# Shaping a minibinder for the ribonuclease P protein

Target, the ribonuclease P protein component from Enterobacterales: MIMKYRFFFKKKLRLLTFKDFQRVFINKPKTRITFLLKILTIKNTFNFPRLGIIVSKKVSKHAYKRNLIKRLIRESFRLSQYYLLNYDFVIIATLNILKINRLKLIFFLKKMWIKYYF

Starting binder, 74 residues: EEEYESSDELDPDIIKDLVDAVVEEYGEEGGEKLLQMLISLYASAKEKGESEERIQTLLSAIQLLREAIKRKRQ

The site includes a target helix bearing F18, F21, Q22, F25 and I26, strands bearing T31, I33, K38, L40, I54 and I92, and loop residues L16 and K28. The binder meets it with three helices and its N-terminal loop. Nothing here is measured: all structures and effects on binding are computed predictions.

## Trial 1

Is Y4->R worth keeping for binding?

Prediction: Not especially; binding barely changes.

In the binder's N-terminal loop, tyrosine only grazes target R32 and I33. Arginine brushes these and target T31 just as lightly, so little seems to be at stake. The starting design remains the running best.

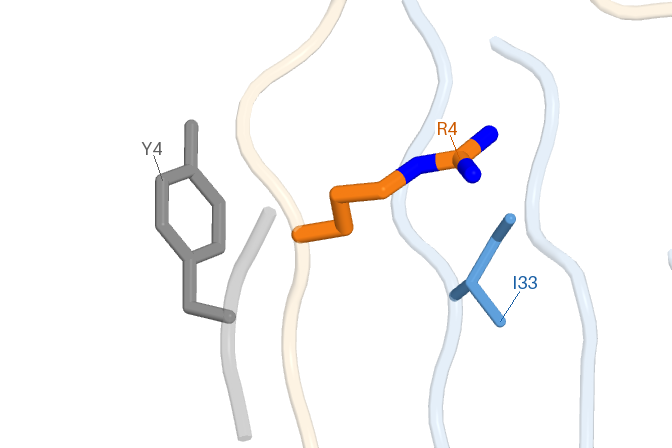
Y4->R near target I33, with the old binder overlaid on the new pose, the old side chain gray, the new one orange and the target blue. The close-ups each come from a single predicted structure, whose polar contacts are dashed; only those that persist from model to model count as bonds in the text.

## Trial 2

Will E50->M let the binder engage the target more strongly?

Prediction: No, less strongly.

The loop glutamate lightly touches target K28, while methionine finds no lasting partner. Binder R54 also leaves that lysine and hydrogen-bonds to the backbone of target I26. Losing a negative charge near the lysine may explain the decline. The change is dropped.

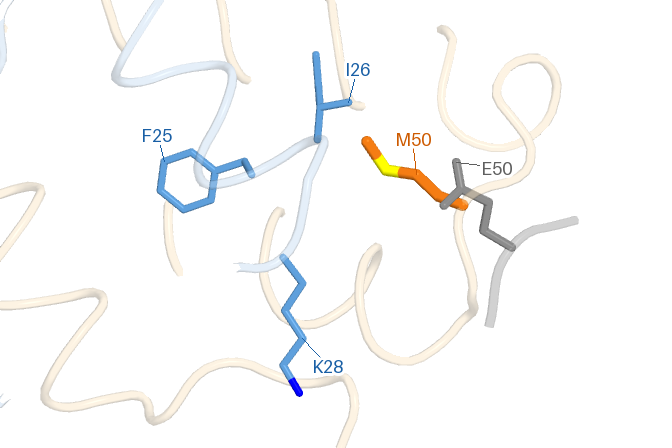
E50->M with target F25, I26 and K28.

## Trial 3

With L18->F + A21->K, is binding tightened or loosened?

Prediction: Greatly loosened, by the look of it.

In helix 1, leucine rests against target F25 and L40; phenylalanine meets target F21, Q22 and F25 instead. Lysine keeps alanine's contact with target I54 and adds target F21, which binder V22 and Y26 no longer reach. Binder D17 loses its salt bridge to target K38. The added bulk may unseat the helix, though neither change can be blamed alone. Both are dropped.

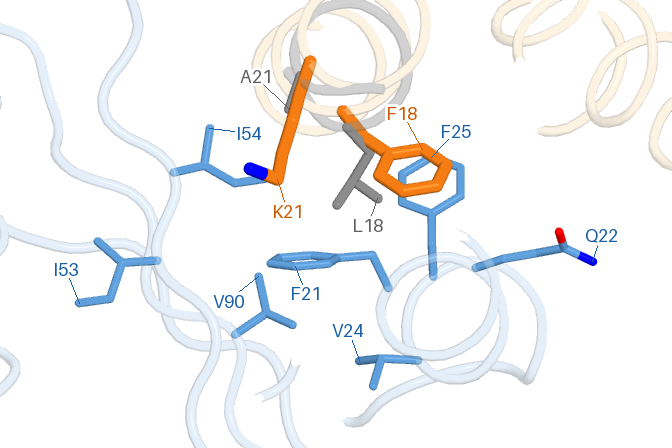
L18->F + A21->K with target F21, Q22, F25 and I54.

## Trial 4

How does E25->R change binding?

Prediction: It boosts binding.

This helix 1 glutamate has no stable contact, whereas arginine lies against target L16. Its longer reach probably helps, and its positive charge may matter too. The change enters the running best.

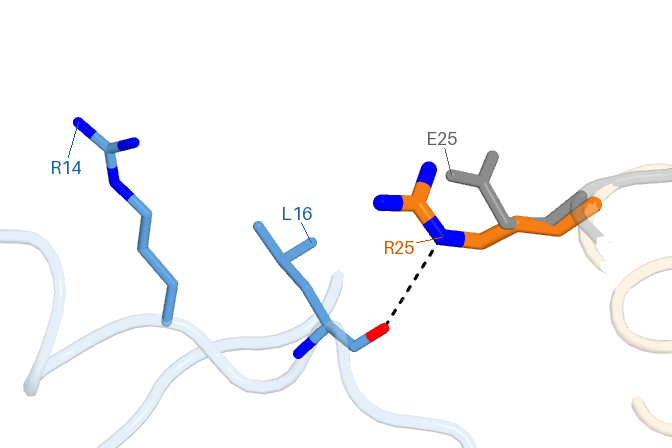
E25->R with target R14 and L16.

## Trial 5

Is Y4->K + D17->L worth adopting?

Prediction: No, binding declines.

In the running best, Y4 makes a backbone hydrogen bond with target I33; lysine merely skims target R32. In helix 1, leucine retains aspartate's contact with target I92 but cannot form its salt bridge to target K38. Either loss could outweigh a new bridge from binder E9 to target K28. The pair is dropped.

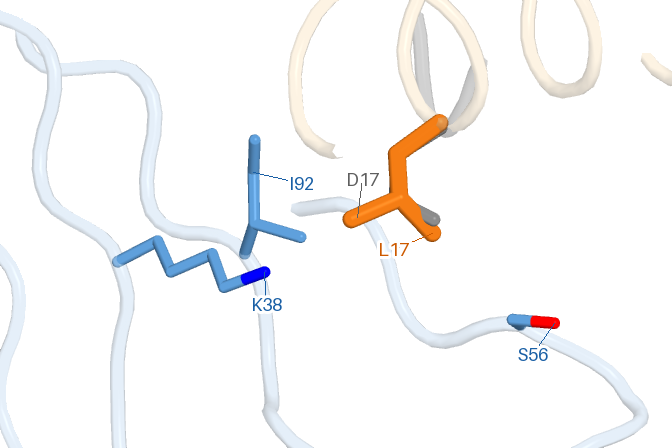
D17->L with target K38, S56 and I92.

## Trial 6

Will M37->F make the binder hold the target more strongly?

Prediction: Yes, more strongly.

Methionine in helix 2 leans on target Q22, and phenylalanine reaches target I26 as well. The broad, rigid ring plausibly covers more nonpolar surface, although contacts also shift elsewhere. It joins R25 in the running best.

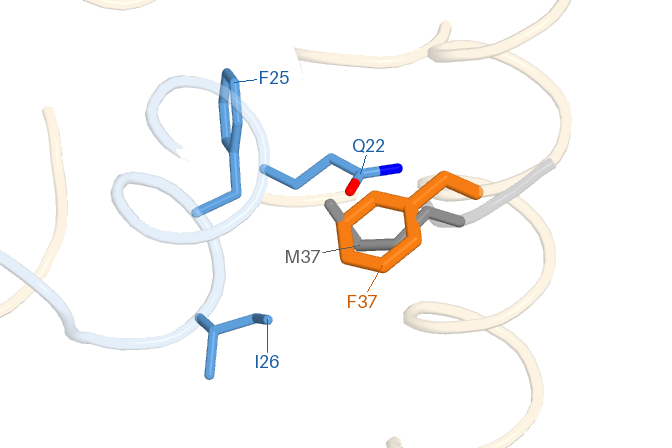
M37->F with target Q22, F25 and I26.

## Trial 7

Does V22->W + R54->W tighten or loosen binding?

Prediction: It appears to loosen it sharply.

In helix 1, W22 meets target F18 and F21 as valine does, with far more bulk. In helix 3, W54 touches target F25 and K28 but lacks arginine's hydrogen bond to the F25 backbone. Binder L18 also loses target F25, and binder S6 its backbone bond to target T31. Crowding is a possible cause. Neither change is kept.

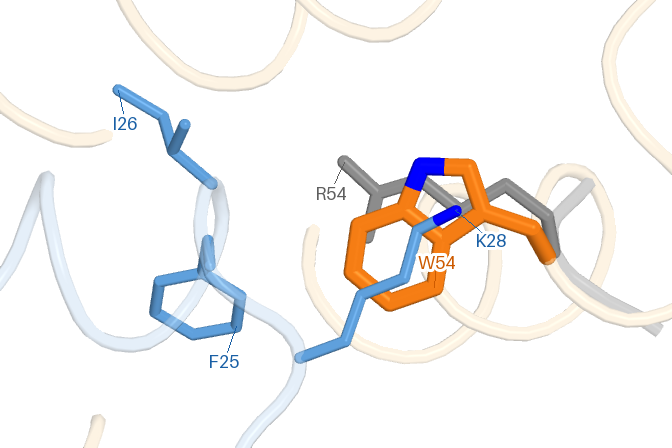
R54->W with target F25, I26 and K28.

## Trial 8

What does Y4->R do to binding in the current running best?

Prediction: It leaves binding about as is.

Both residues hydrogen-bond to target I33 backbone to backbone, which may be why the side chain swap matters little. Binder R25 loses a contact with target F21 at no evident cost. The running best stands.

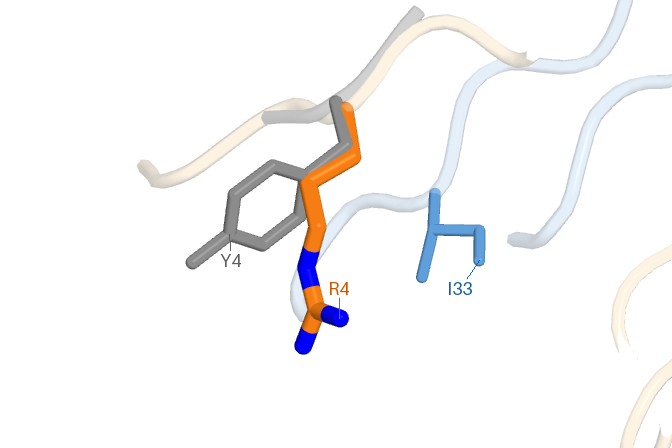
Y4->R beside target I33.

## Trial 9

Would Y4->D + L41->W be worth keeping?

Prediction: No, binding falls off.

Aspartate loses the backbone bond to target I33, and neighboring binder E3 loses its salt bridges to target R32 and K115. In helix 2, leucine touches target F25 and I26, but tryptophan keeps only I26. A loosened loop, poorer helix packing or both could be responsible. The pair is set aside.

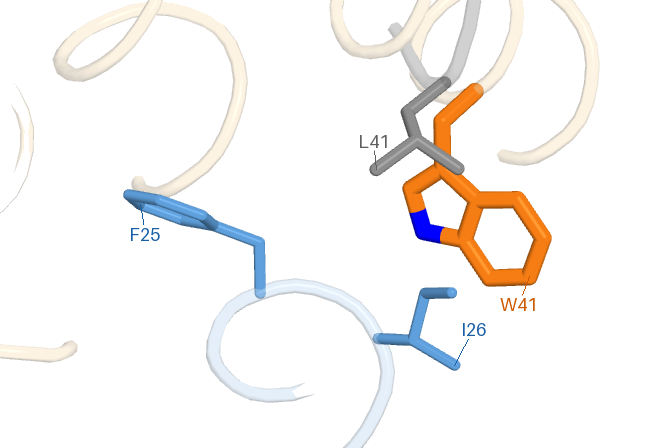
L41->W with target F25 and I26.

## Trial 10

Will Y26->F + R54->W engage the target more strongly?

Prediction: No, about as strongly.

Without tyrosine's hydroxyl, F26 in helix 1 gives up hydrogen bonds to the backbone of target L16 and F18. Its ring stays on target F18 and F21 and adds T17. Binder W54 again trades a hydrogen bond for packing against target F25. New packing may offset the lost bonds. Neither change is carried forward.

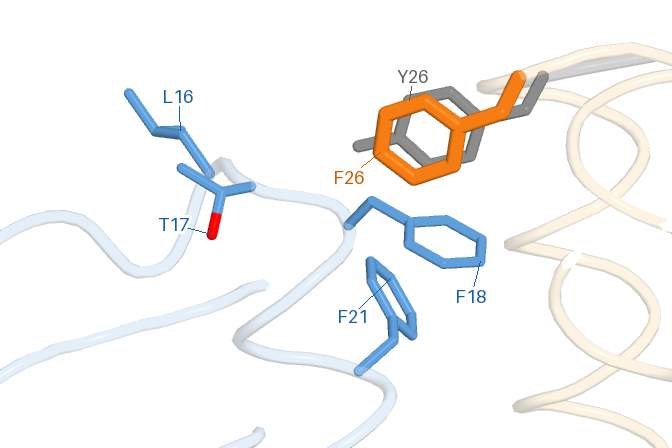
Y26->F with target L16, T17, F18 and F21.

## Trial 11

With D8->A + R25->E, is binding tighter or looser?

Prediction: Looser, it seems.

Alanine removes the loop aspartate's faint contact with target K28. Glutamate removes arginine's packing, here against target F21. The decline fits trial 4 in reverse, though the alanine may contribute. The running best keeps D8 and R25.

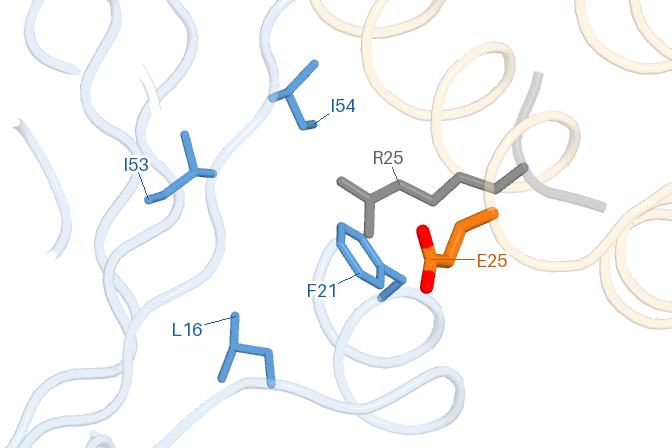
R25->E with target L16, F21, I53 and I54.

## Trial 12

How does I14->Y affect binding?

Prediction: It erodes binding.

Isoleucine in helix 1 nestles against target T31, I33 and L40. Tyrosine loses the I33 contact, suggesting that a compact, branched side chain fits these strands better than a long, flat one. The change is dropped.

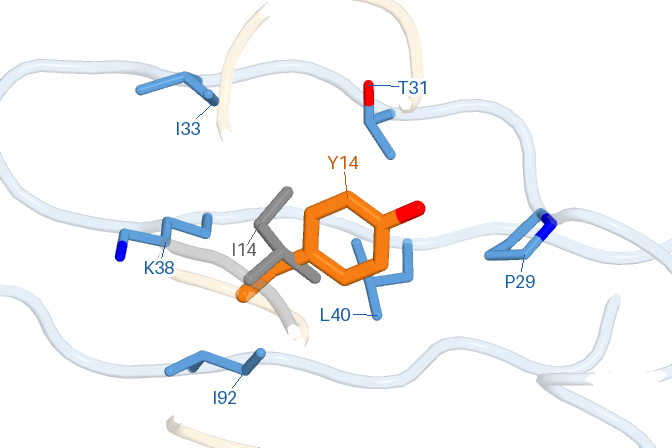
I14->Y with target T31, I33 and L40.

## Trial 13

If E1->R + I14->N is adopted, does binding benefit?

Prediction: No, it declines steeply.

At the binder's N-terminus, arginine loses glutamate's contact with target F35. Asparagine hydrogen-bonds to target K38 but gives up isoleucine's packing on target T31, I33 and L40. A polar group is probably a poor substitute on that largely nonpolar patch, though the changes are not tested separately. Both are discarded.

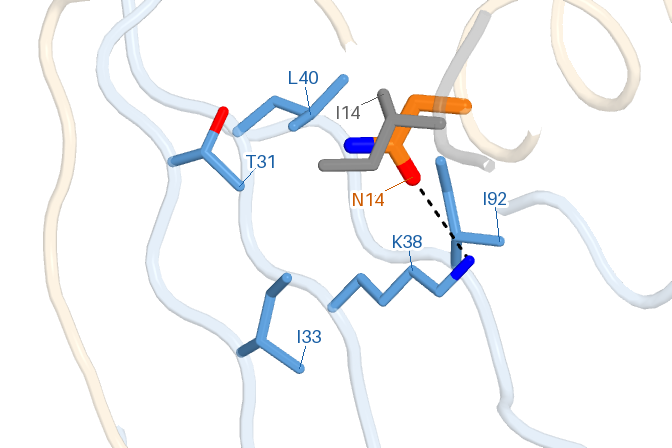
I14->N with target T31, I33, K38 and L40.

## Trial 14

Will D11->E give the binder a stronger grip?

Prediction: No, about the same grip.

Either acid at this loop position only brushes target I33. The charge is unchanged, and the extra length finds no new partner. The running best keeps D11.

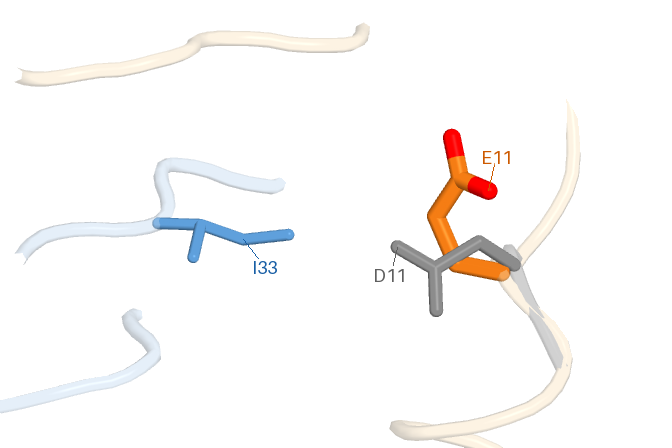
D11->E beside target I33.

## Trial 15

With E3->D, is binding tightened or loosened?

Prediction: Seemingly neither.

The shorter acid preserves the loop's salt bridges to target R32 and K115 and its contact with target T34. Either length appears able to deliver the negative charge. The running best keeps E3.

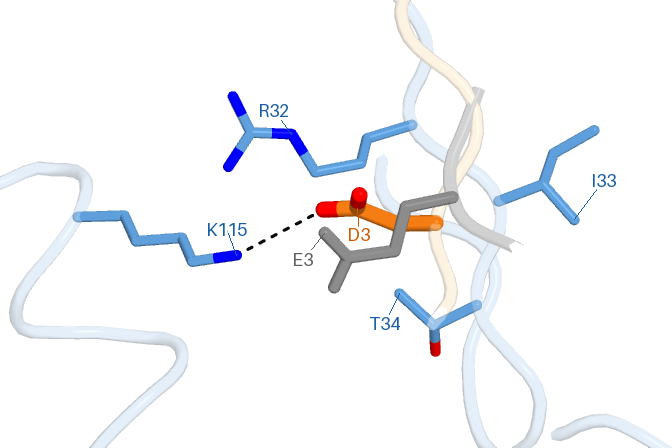
E3->D with target R32, T34 and K115.

## Trial 16

What effect does Y26->F + L34->M have on binding?

Prediction: It strengthens binding.

Binder F26 again exchanges hydrogen bonds for contact with target T17. In helix 2, leucine touches only target F18, while the longer, flexible methionine also reaches target F21 and Q22. That wider coverage may explain the gain, but neither change is tested alone. Both enter the running best.

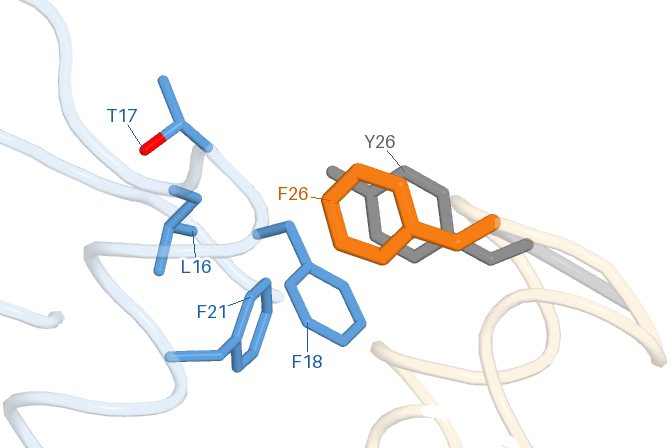
Y26->F with target L16, T17, F18 and F21.

## Trial 17

Is Y4->R + R54->W worth keeping for binding?

Prediction: Not especially; binding hardly moves.

Binder position 4 stays at the fringe of the interface, and W54 lies against target F25 and K28 without arginine's hydrogen bond. Its tolerance here and in trial 10 points to V22->W as the likelier problem in trial 7. The running best is unchanged.

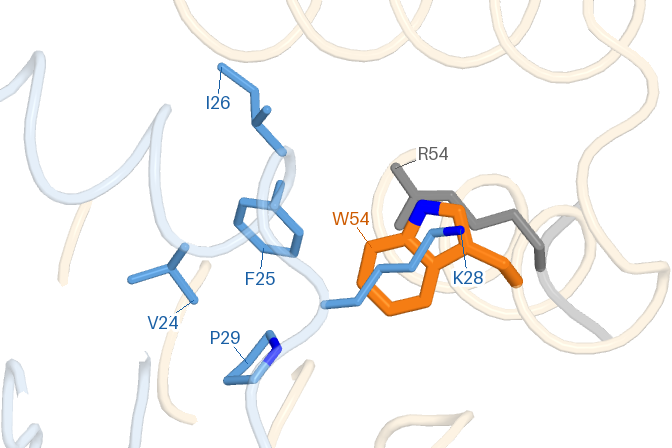
R54->W with target F25, I26 and K28.

## Trial 18

Will S6->T let the binder engage more strongly?

Prediction: No, about as strongly.

The loop serine grazes target T31, and threonine, larger by a methyl group, also skims target R32. Binder D8 gains a salt bridge to target K30, and binder R25 gains contacts with target F21 and I53. The contacts do not explain why no benefit follows. The change is not kept.

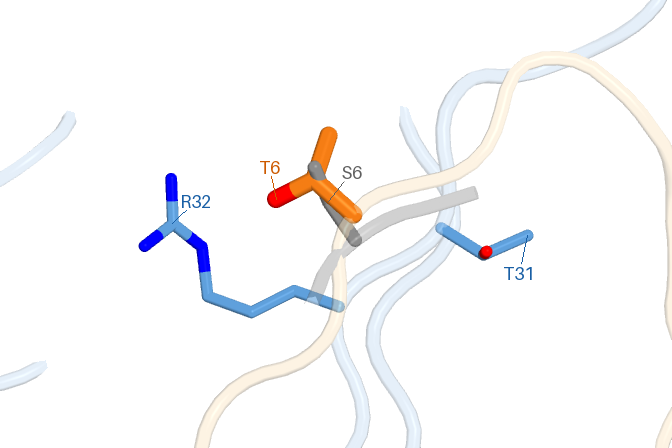
S6->T with target T31 and R32.

## The overall best design

The best design carries E25->R + Y26->F + L34->M + M37->F. It is predicted to bind far better than the start, with a confidently modelled interface.

Final sequence: EEEYESSDELDPDIIKDLVDAVVERFGEEGGEKMLQFLISLYASAKEKGESEERIQTLLSAIQLLREAIKRKRQ

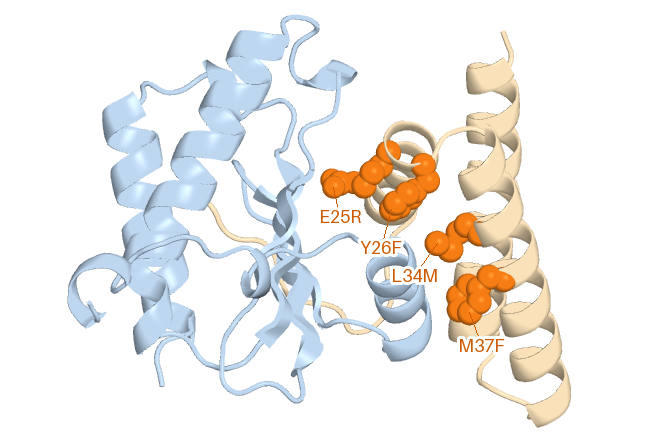
The final complex, with the target pale blue, the binder pale orange and the side chains that differ from the start as orange spheres.

## What this target wants from a binder

The predictions favor broad nonpolar coverage of the target helix from F18 to I26. Binder F37 extends that coverage, as do F26 and M34 taken together, while binder L10, L18, L38, L41 and A61 surround target F25. At binder position 25, arginine is favored over glutamate.

Elsewhere in helix 1, the predictions favor keeping the compact nonpolar I14, L18, A21 and V22. Acids pair with the target's basic residues: binder D17 with target K38, binder E50 with target K28, and either acid at binder position 3 with target R32 and K115.

The predictions argue against tyrosine at binder position 14 and methionine at 50. With less certainty, since these changes come in pairs, they also discourage asparagine at 14, loss of the acid at 17 and added bulk at 18, 21, 22 or 41. Conservative swaps in the N-terminal loop offer little expected gain.